# Interface replacements in a minibinder against NudL

Target, the putative Nudix hydrolase NudL from Cytophagaceae: MKEMFEPIFNLHQSFMQMDSVKENARQAAVVAIIHKNDIQNTILLIKRNEYEGAHSGQMAFPGGKQELSDNDLKVTAIREVKEEIGIDVPYDALKAMEPVWVMVSNYWVQPYFVVLEEKQNYVLDKREINRIFEIPVSHFQDSSQLKAHQLTIQNETYWAPQFEFEGEVIWGATALFLYQLFHLKIGELTL

Starting minibinder, 63 residues: MDLKNVKNFKEATEEELKELIKAAIAAFGGFEDDDGESYEEKVQKAYEKGLRLAKELKEKKKQ

Here is the predicted structure of the unmutated complex.
């Protein structure tokens, strides 16, 4: 599985090194919020509300589009997390991960991670967020949880990484960020 | 097609490159707005863009 994905990843990374790709893409930021505690480390995902569209009800990290008032993508991340789940993330606590260019929607998605040690009290934006999931980090560290998601495009079958948790499928950019965190060891995450 | 045998997209055959682009579109999905365009239309546009960009990258290698 990991070997099958590597040439796809390498092509995508070459696209991302082209200045025109980032410059012409819509900008967004998301945050992998890891809650560290003595019992069990968890990572926070949200399930978005259903709406008309391909990604209705998707499992995702909190985050959203850059707005004109955002001075950088860390500011975007902080603003969106506060709006969606009501918590404050310190600017200097955000650690950058490798971005993903979502080709279908032309979004450049800049992920960050943050490790929080204090219990958080969430206030969900019910207009956008169905519920949150605090998933054990060990779930994603377990290689048996990483599966190949089979997609059909123009009658051809293609493979992408996916995870599942409590009947919810985690795929696309979200699965790639989880894969990056727990299987590629990119960045400085230590738990 | 077994894409793990394609180690460098710049040396891929035309058919291998097309499959890599389709697979990249599938793998790097999510994060979309409802803009009234069908998913199939967006995929076709992404595929054509991906092919153009990949050919640009291969052309730079030759120069």
């Amino acid at each position: 599985m990991k070997e099958m994905f590597e040439p796809i990843f390498n092509l995508h990374q070459s696209f991302m090194q082209m200045d025109s790709v980032k410059e012409n893409a819509r900008q967004a930021a998301v945050v992998a919020i890891i809650h560290k505690n003595d019992i069990q480390n968890t990572i926070l995902l949200i399930k978005r509300n259903e709406y008309e569209g391909a990604h209705s009800g998707q499992m995702a990290f909190p985050g959203g589009k850059q707005e004109l008032s955002d001075n950088d993508l860390k500011v975007t991340a902080i603003r969106e997390v506060k709006e969606e789940i009501g918590i404050d993330v310190p600017y200097d606590a955000l650690k950058a991960m490798e971005p993903v260019w979502v080709m279908v929607s032309n979004y450049w998605v800049q992920p960050y991670f943050v490790v929080l040690e204090e219990k958080q009290n969430y206030v969900l934006d019910k207009r956008e967020i169905n519920r949150i999931f605090e998933i054990p980090v060990s779930h994603f560290q377990d290689s048996s949880q990483l599966k190949a998601h089979q997609l059909t495009i123009q009658n051809e079958t293609y493979w992408a990484p996916q995870f599942e948790f409590e009947g919810e499928v985690i795929w696309g950019a979200t699965a790639l960020f989880l894969y990056q965190l727990f299987h590629l060891k990119i960045g400085e995450l230590t738990l | 097609m077994d894409l793990k045998n394609v180690k460098n997209f710049k040396e891929a055959t035309e058919e291998e490159l097309k499959e890599l682009i389709k697979a990249a579109i599938a793998a790097f999905g999510g994060f979309e707005d409802d803009d009234g365009e069908s998913y199939e239309e967006k995929v076709q546009k992404a595929y054509e863009k991906g092919l153009r960009l990949a050919k640009e990258l291969k052309e730079k290698k030759k120069q």

The target site comprises a largely hydrophobic helix from Met4 to Phe15, the segments Val100–Val109, Leu151–Pro161 and Trp171–Leu176, and a basic patch at Arg26 and Lys65. The binder meets it mainly with two helices and their connecting loop. All structures and effects on binding are computed rather than measured, and reflect how a prediction model judges the interface. Each variant is built on and compared with the incumbent, the best design so far.

## The first helix and connecting loop

The E19S/A27V variant is predicted to bind better and becomes the incumbent. Binder Ala27 contacts only target Phe5, whereas valine also reaches Ile8, Ala160, Pro161 and Leu176. Serine at binder position 19 gives up a hydrogen bond to target Tyr158 but removes a negative charge near target Glu156, which now forms a salt bridge with binder Lys22. Fuller hydrophobic packing and reduced repulsion may both contribute.

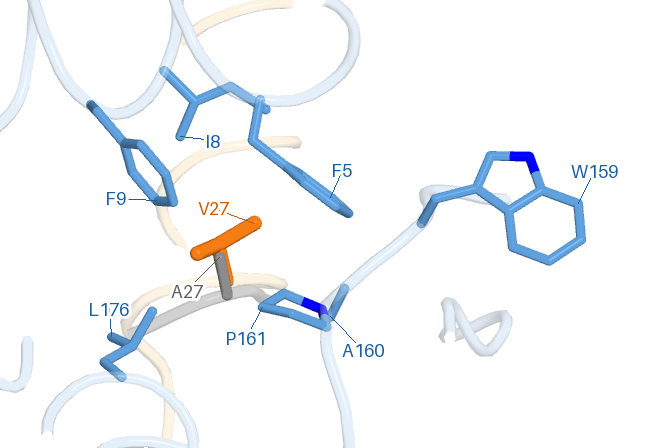
A27V among target Phe5, Ile8, Ala160, Pro161 and Leu176, with the old side chain gray, the new one orange and target residues blue. Each close-up shows one of several predicted models, with close polar atoms joined by dashes; the text follows the consensus of the predictions, so the two can differ.

D33Q is predicted to be neutral and is not retained. In this comparison, binder Asp33 lacks the steady contacts it has in the starting model, and glutamine only grazes target Ala54. Neighboring binder Asp34 gains salt bridges to target Arg26 and Lys65, suggesting that the loop can shift.

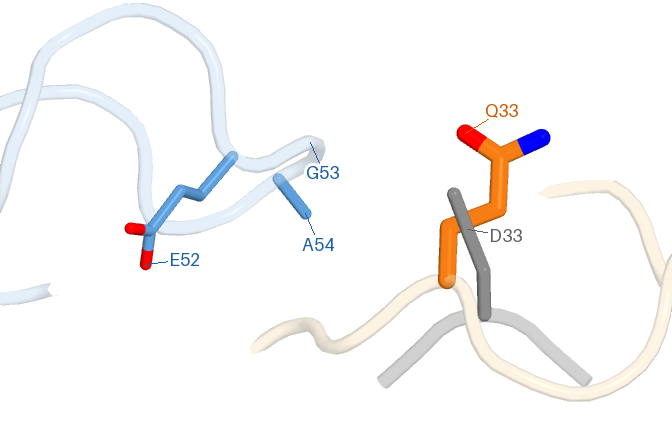
D33Q near target Glu52, Gly53 and Ala54.

## The second helix

Q44T is modelled to engage the target about as strongly as the incumbent, which stands. Threonine loses the glutamine's hydrogen bond to target Gln154, and binder Val27 loses contact with target Leu176. The hydrogen bond appears to contribute little.

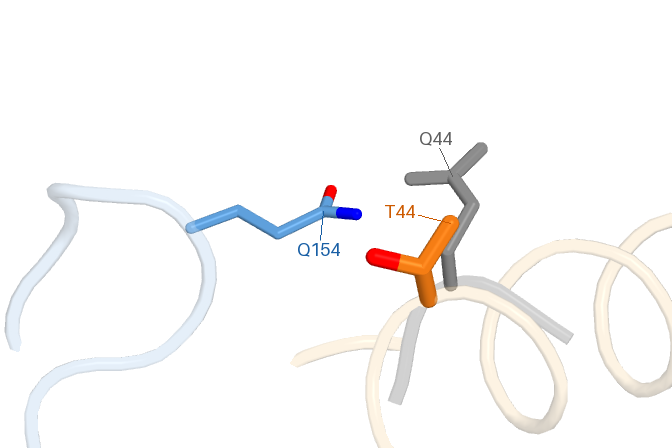
Q44T beside target Gln154.

With L57W introduced, predicted affinity falls, so leucine stays. Binder Leu57 lies against target Ser14, Phe15 and Met18. Tryptophan adds a hydrogen bond to target Ser14 and reaches Gln17 but leaves Phe15, probably a poor exchange for leucine's hydrophobic fit.

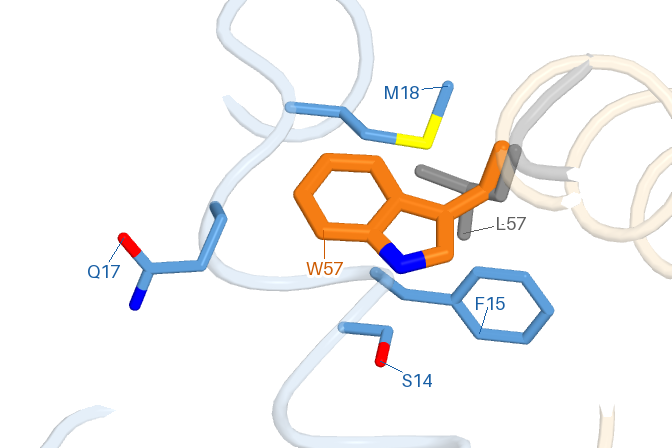
L57W with target Ser14, Phe15, Gln17 and Met18.

## The loops and the first helix

For F31L, computed affinity stays about level, and phenylalanine is kept. Here binder Phe31 only brushes target Ser105, while leucine settles against target Gln58 and Trp171. These contacts bring no clear benefit, perhaps because the loop's placement varies between models.

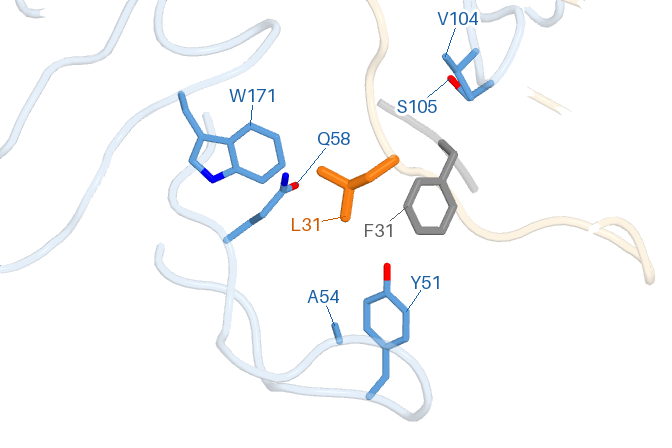
F31L near target Gln58, Ser105 and Trp171.

The F9N/K22G variant is predicted to bind worse and is dropped. Asparagine at binder position 9 keeps little of phenylalanine's contact with target Leu11 and Ser14. Glycine at 22 removes the salt bridge to target Glu156 and most packing against Ile153, Gln154 and Tyr158, and may also destabilize the binder helix. Either replacement could explain the decline.

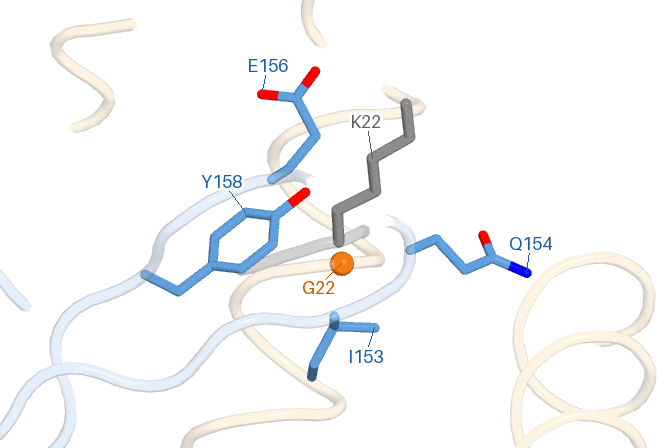
K22G opposite target Ile153, Gln154, Glu156 and Tyr158.

A24V is predicted to benefit binding and joins the incumbent. Alanine scarcely reaches the target helix, whereas valine fits against its Ile8, Leu11 and His12, probably filling spare space. Other contacts adjust: binder Lys22 gains a hydrogen bond to target Gln154 and binder Gly29 regains a backbone hydrogen bond to target Ala173, while some nearby packing is lost. The improvement belongs to this single replacement.

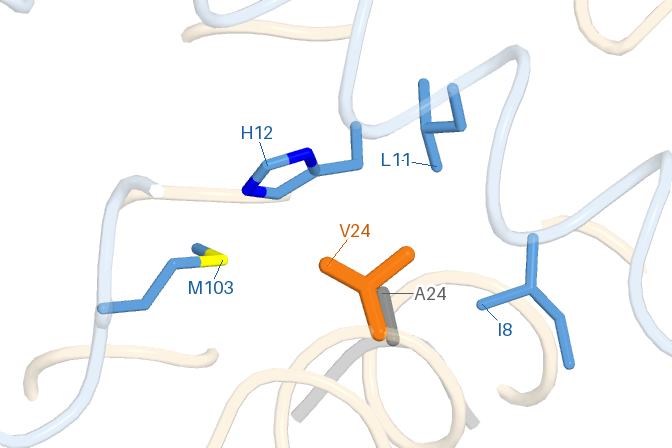
A24V with target Ile8, Leu11, His12 and Met103.

## The surface around target Trp101 and Tyr107

K49G is expected to engage the target about as strongly as the incumbent and is not adopted. Binder Lys49 rests on target Trp101, and glycine makes no lasting contact, so this interaction seems dispensable.

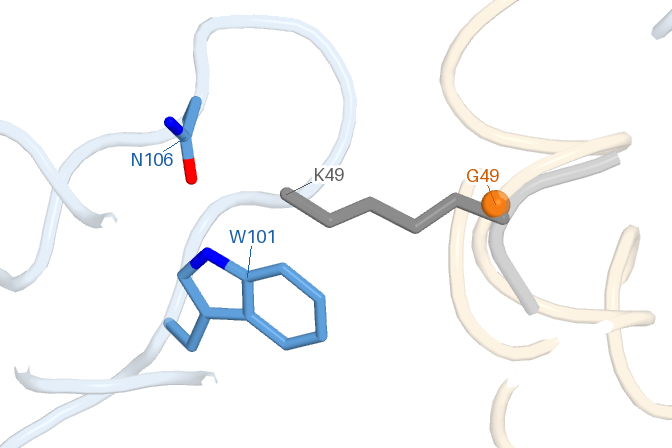
K49G near target Trp101 and Asn106.

With V24Y/F31E introduced, modelled affinity falls, and the incumbent stands. Tyrosine keeps valine's partners, adds target Phe15 and Met103, and hydrogen-bonds to His12. In this incumbent, binder Phe31 occupies a pocket of target Ala28, Val30, Gly64, Tyr107 and Val109, with a backbone hydrogen bond to Ser105. Glutamate instead lies by target His55 and Trp171. Vacating the largely nonpolar pocket is a plausible cause, although crowding by tyrosine cannot be excluded.

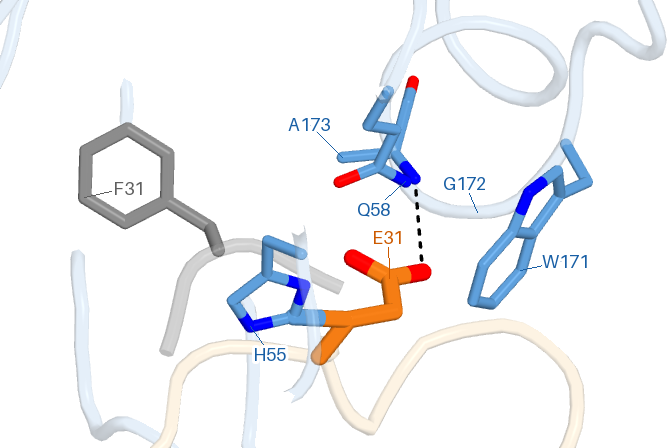
F31E, with the old binder laid onto the new pose, near target His55, Gln58 and Trp171.

For G29D/E32P, predicted affinity stays about level, and neither replacement is kept. Binder Asp29 preserves the backbone hydrogen bond to target Ala173, adding a hydrogen bond to His55 and contact with Trp171. Proline rests on target His55, which glutamate only skims. Binder Asp33 loses its hydrogen bond to target Tyr107, and this, with some lost packing, may offset the gains.

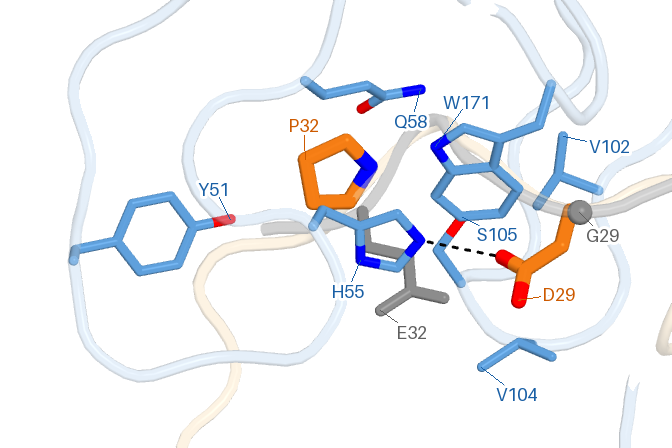
G29D/E32P with target His55, Gln58, Ser105 and Trp171.

The I25W/E32I variant is predicted to bind far worse and is discarded. Tryptophan keeps contact with target Met103 and adds Val104 and Ile153, while binder Ile32 meets target His55. However, binder Ala26 loses target Leu151 and Ile153, and binder Lys22 also loses the latter. The bulky indole may push this segment away, though its effect is not isolated.

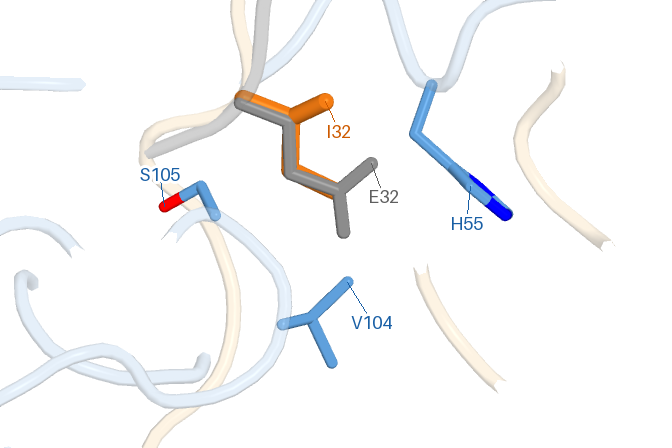
E32I beside target His55, Val104 and Ser105.

## The hydrophobic patch around target Leu176

V27A/K42G is predicted to be detrimental and is rejected. Alanine gives up valine's close fit among target Phe5, Ile8, Ala160, Pro161 and Leu176, while glycine largely loses lysine's contact with target Val104. The result agrees with the gain from E19S/A27V, but neither variant changes position 27 alone.

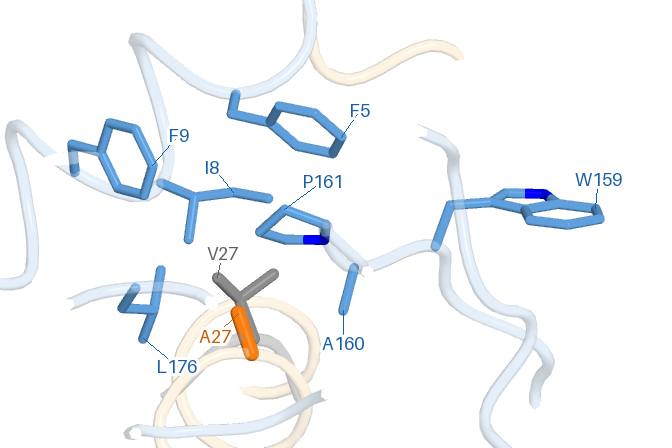
V27A among target Phe5, Ile8, Ala160, Pro161 and Leu176.

F28R/G50A is modelled to engage the target far less strongly than the incumbent and is dropped. Binder Phe28 sits among target Phe9, His12, Val100 and Leu176. Arginine hydrogen-bonds to target His12 but loses target Phe9 and Val100, while binder Ala50 adds contact with target Phe15. A charge in a mostly hydrophobic pocket is the likelier cause, although alanine may contribute.

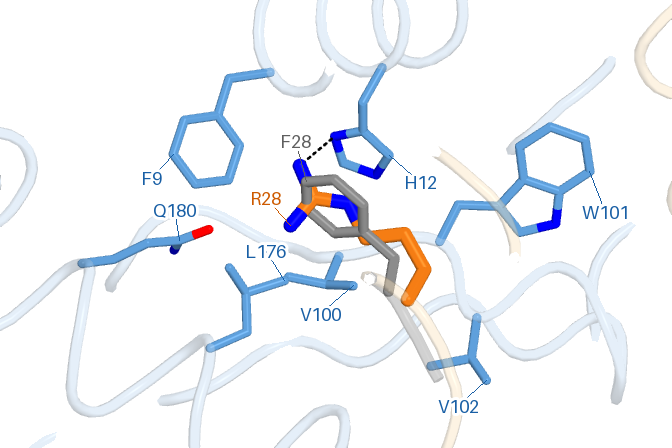
F28R with target Phe9, His12, Val100 and Leu176.

## The basic patch and amino-terminal edge

With D33Q introduced into the incumbent that now carries Val24, predicted affinity holds steady, and aspartate stays. This time binder Asp33 forms salt bridges with target Arg26 and Lys65 and a hydrogen bond to Tyr107, whereas glutamine merely rests against that tyrosine. The contacts do not explain why these losses cost so little.

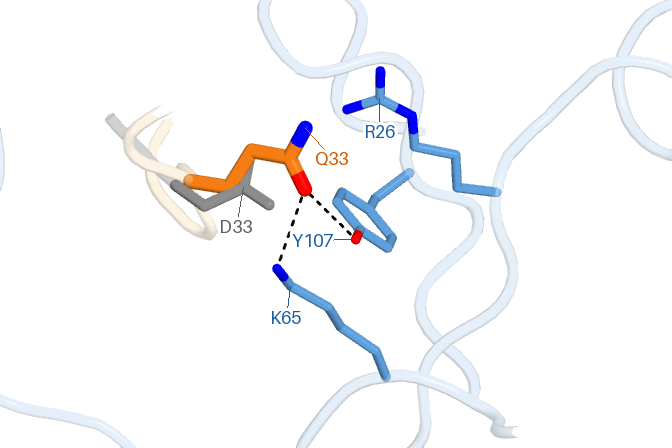
D33Q with target Arg26, Lys65 and Tyr107.

For K4S, expected affinity stays about level, and the incumbent is unchanged. Binder Lys4 only grazes target Met4 and Pro7, and serine grazes just the latter, consistent with a peripheral position.

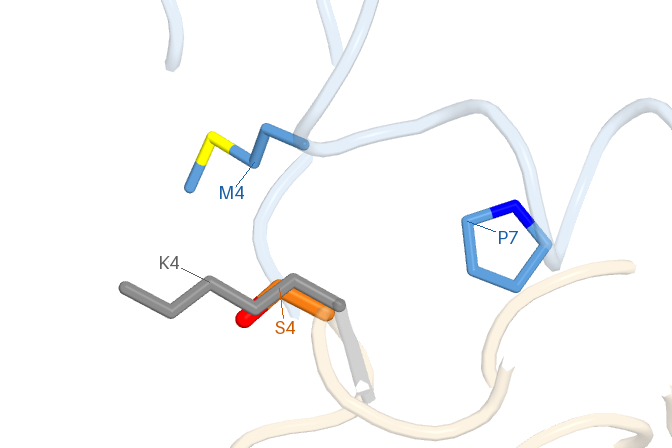
K4S near target Met4 and Pro7.

## The whole interface

The best design is E19S/A24V/A27V. It is predicted to bind far better than the starting design, and its interface is modelled with confidence.

Final sequence: MDLKNVKNFKEATEEELKSLIKAVIAVFGGFEDDDGESYEEKVQKAYEKGLRLAKELKEKKKQ

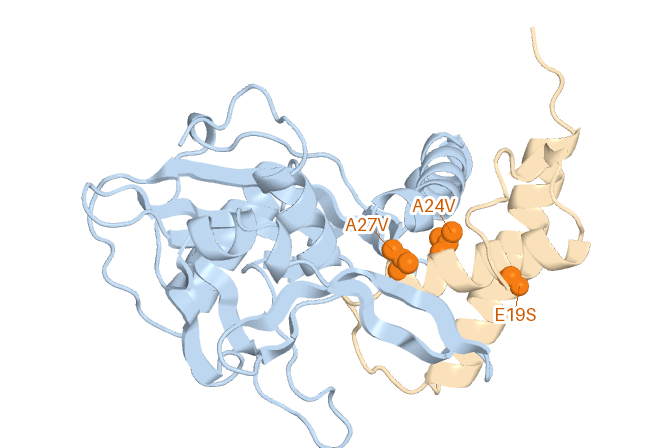
The final complex, with the target pale blue, the binder pale orange and the E19S/A24V/A27V side chains as orange spheres.

The predictions favor compact hydrophobic side chains where the binder's first helix meets the target: valine at 24 on direct evidence, and valine at 27 on evidence from paired replacements. They also favor leucine over tryptophan at 57. Paired replacements further suggest keeping binder Phe28 in its hydrophobic pocket, Ile25 against target Met103, a nonpolar residue at 31, and binder Phe9 against the target helix. Near target Glu156, they point to lysine at binder position 22 and an uncharged residue at 19.

Binder positions 4, 33, 44 and 49 tolerate the replacements tested, as do 29 and 32 when changed together to aspartate and proline. The predictions disfavor variants that put large aromatics at 24, 25 or 57, charges at 28 or 31, or glycine at 22 or 42, though only position 57 is tested alone in this way. Overall, they favor a close hydrophobic fit over additional hydrogen bonds.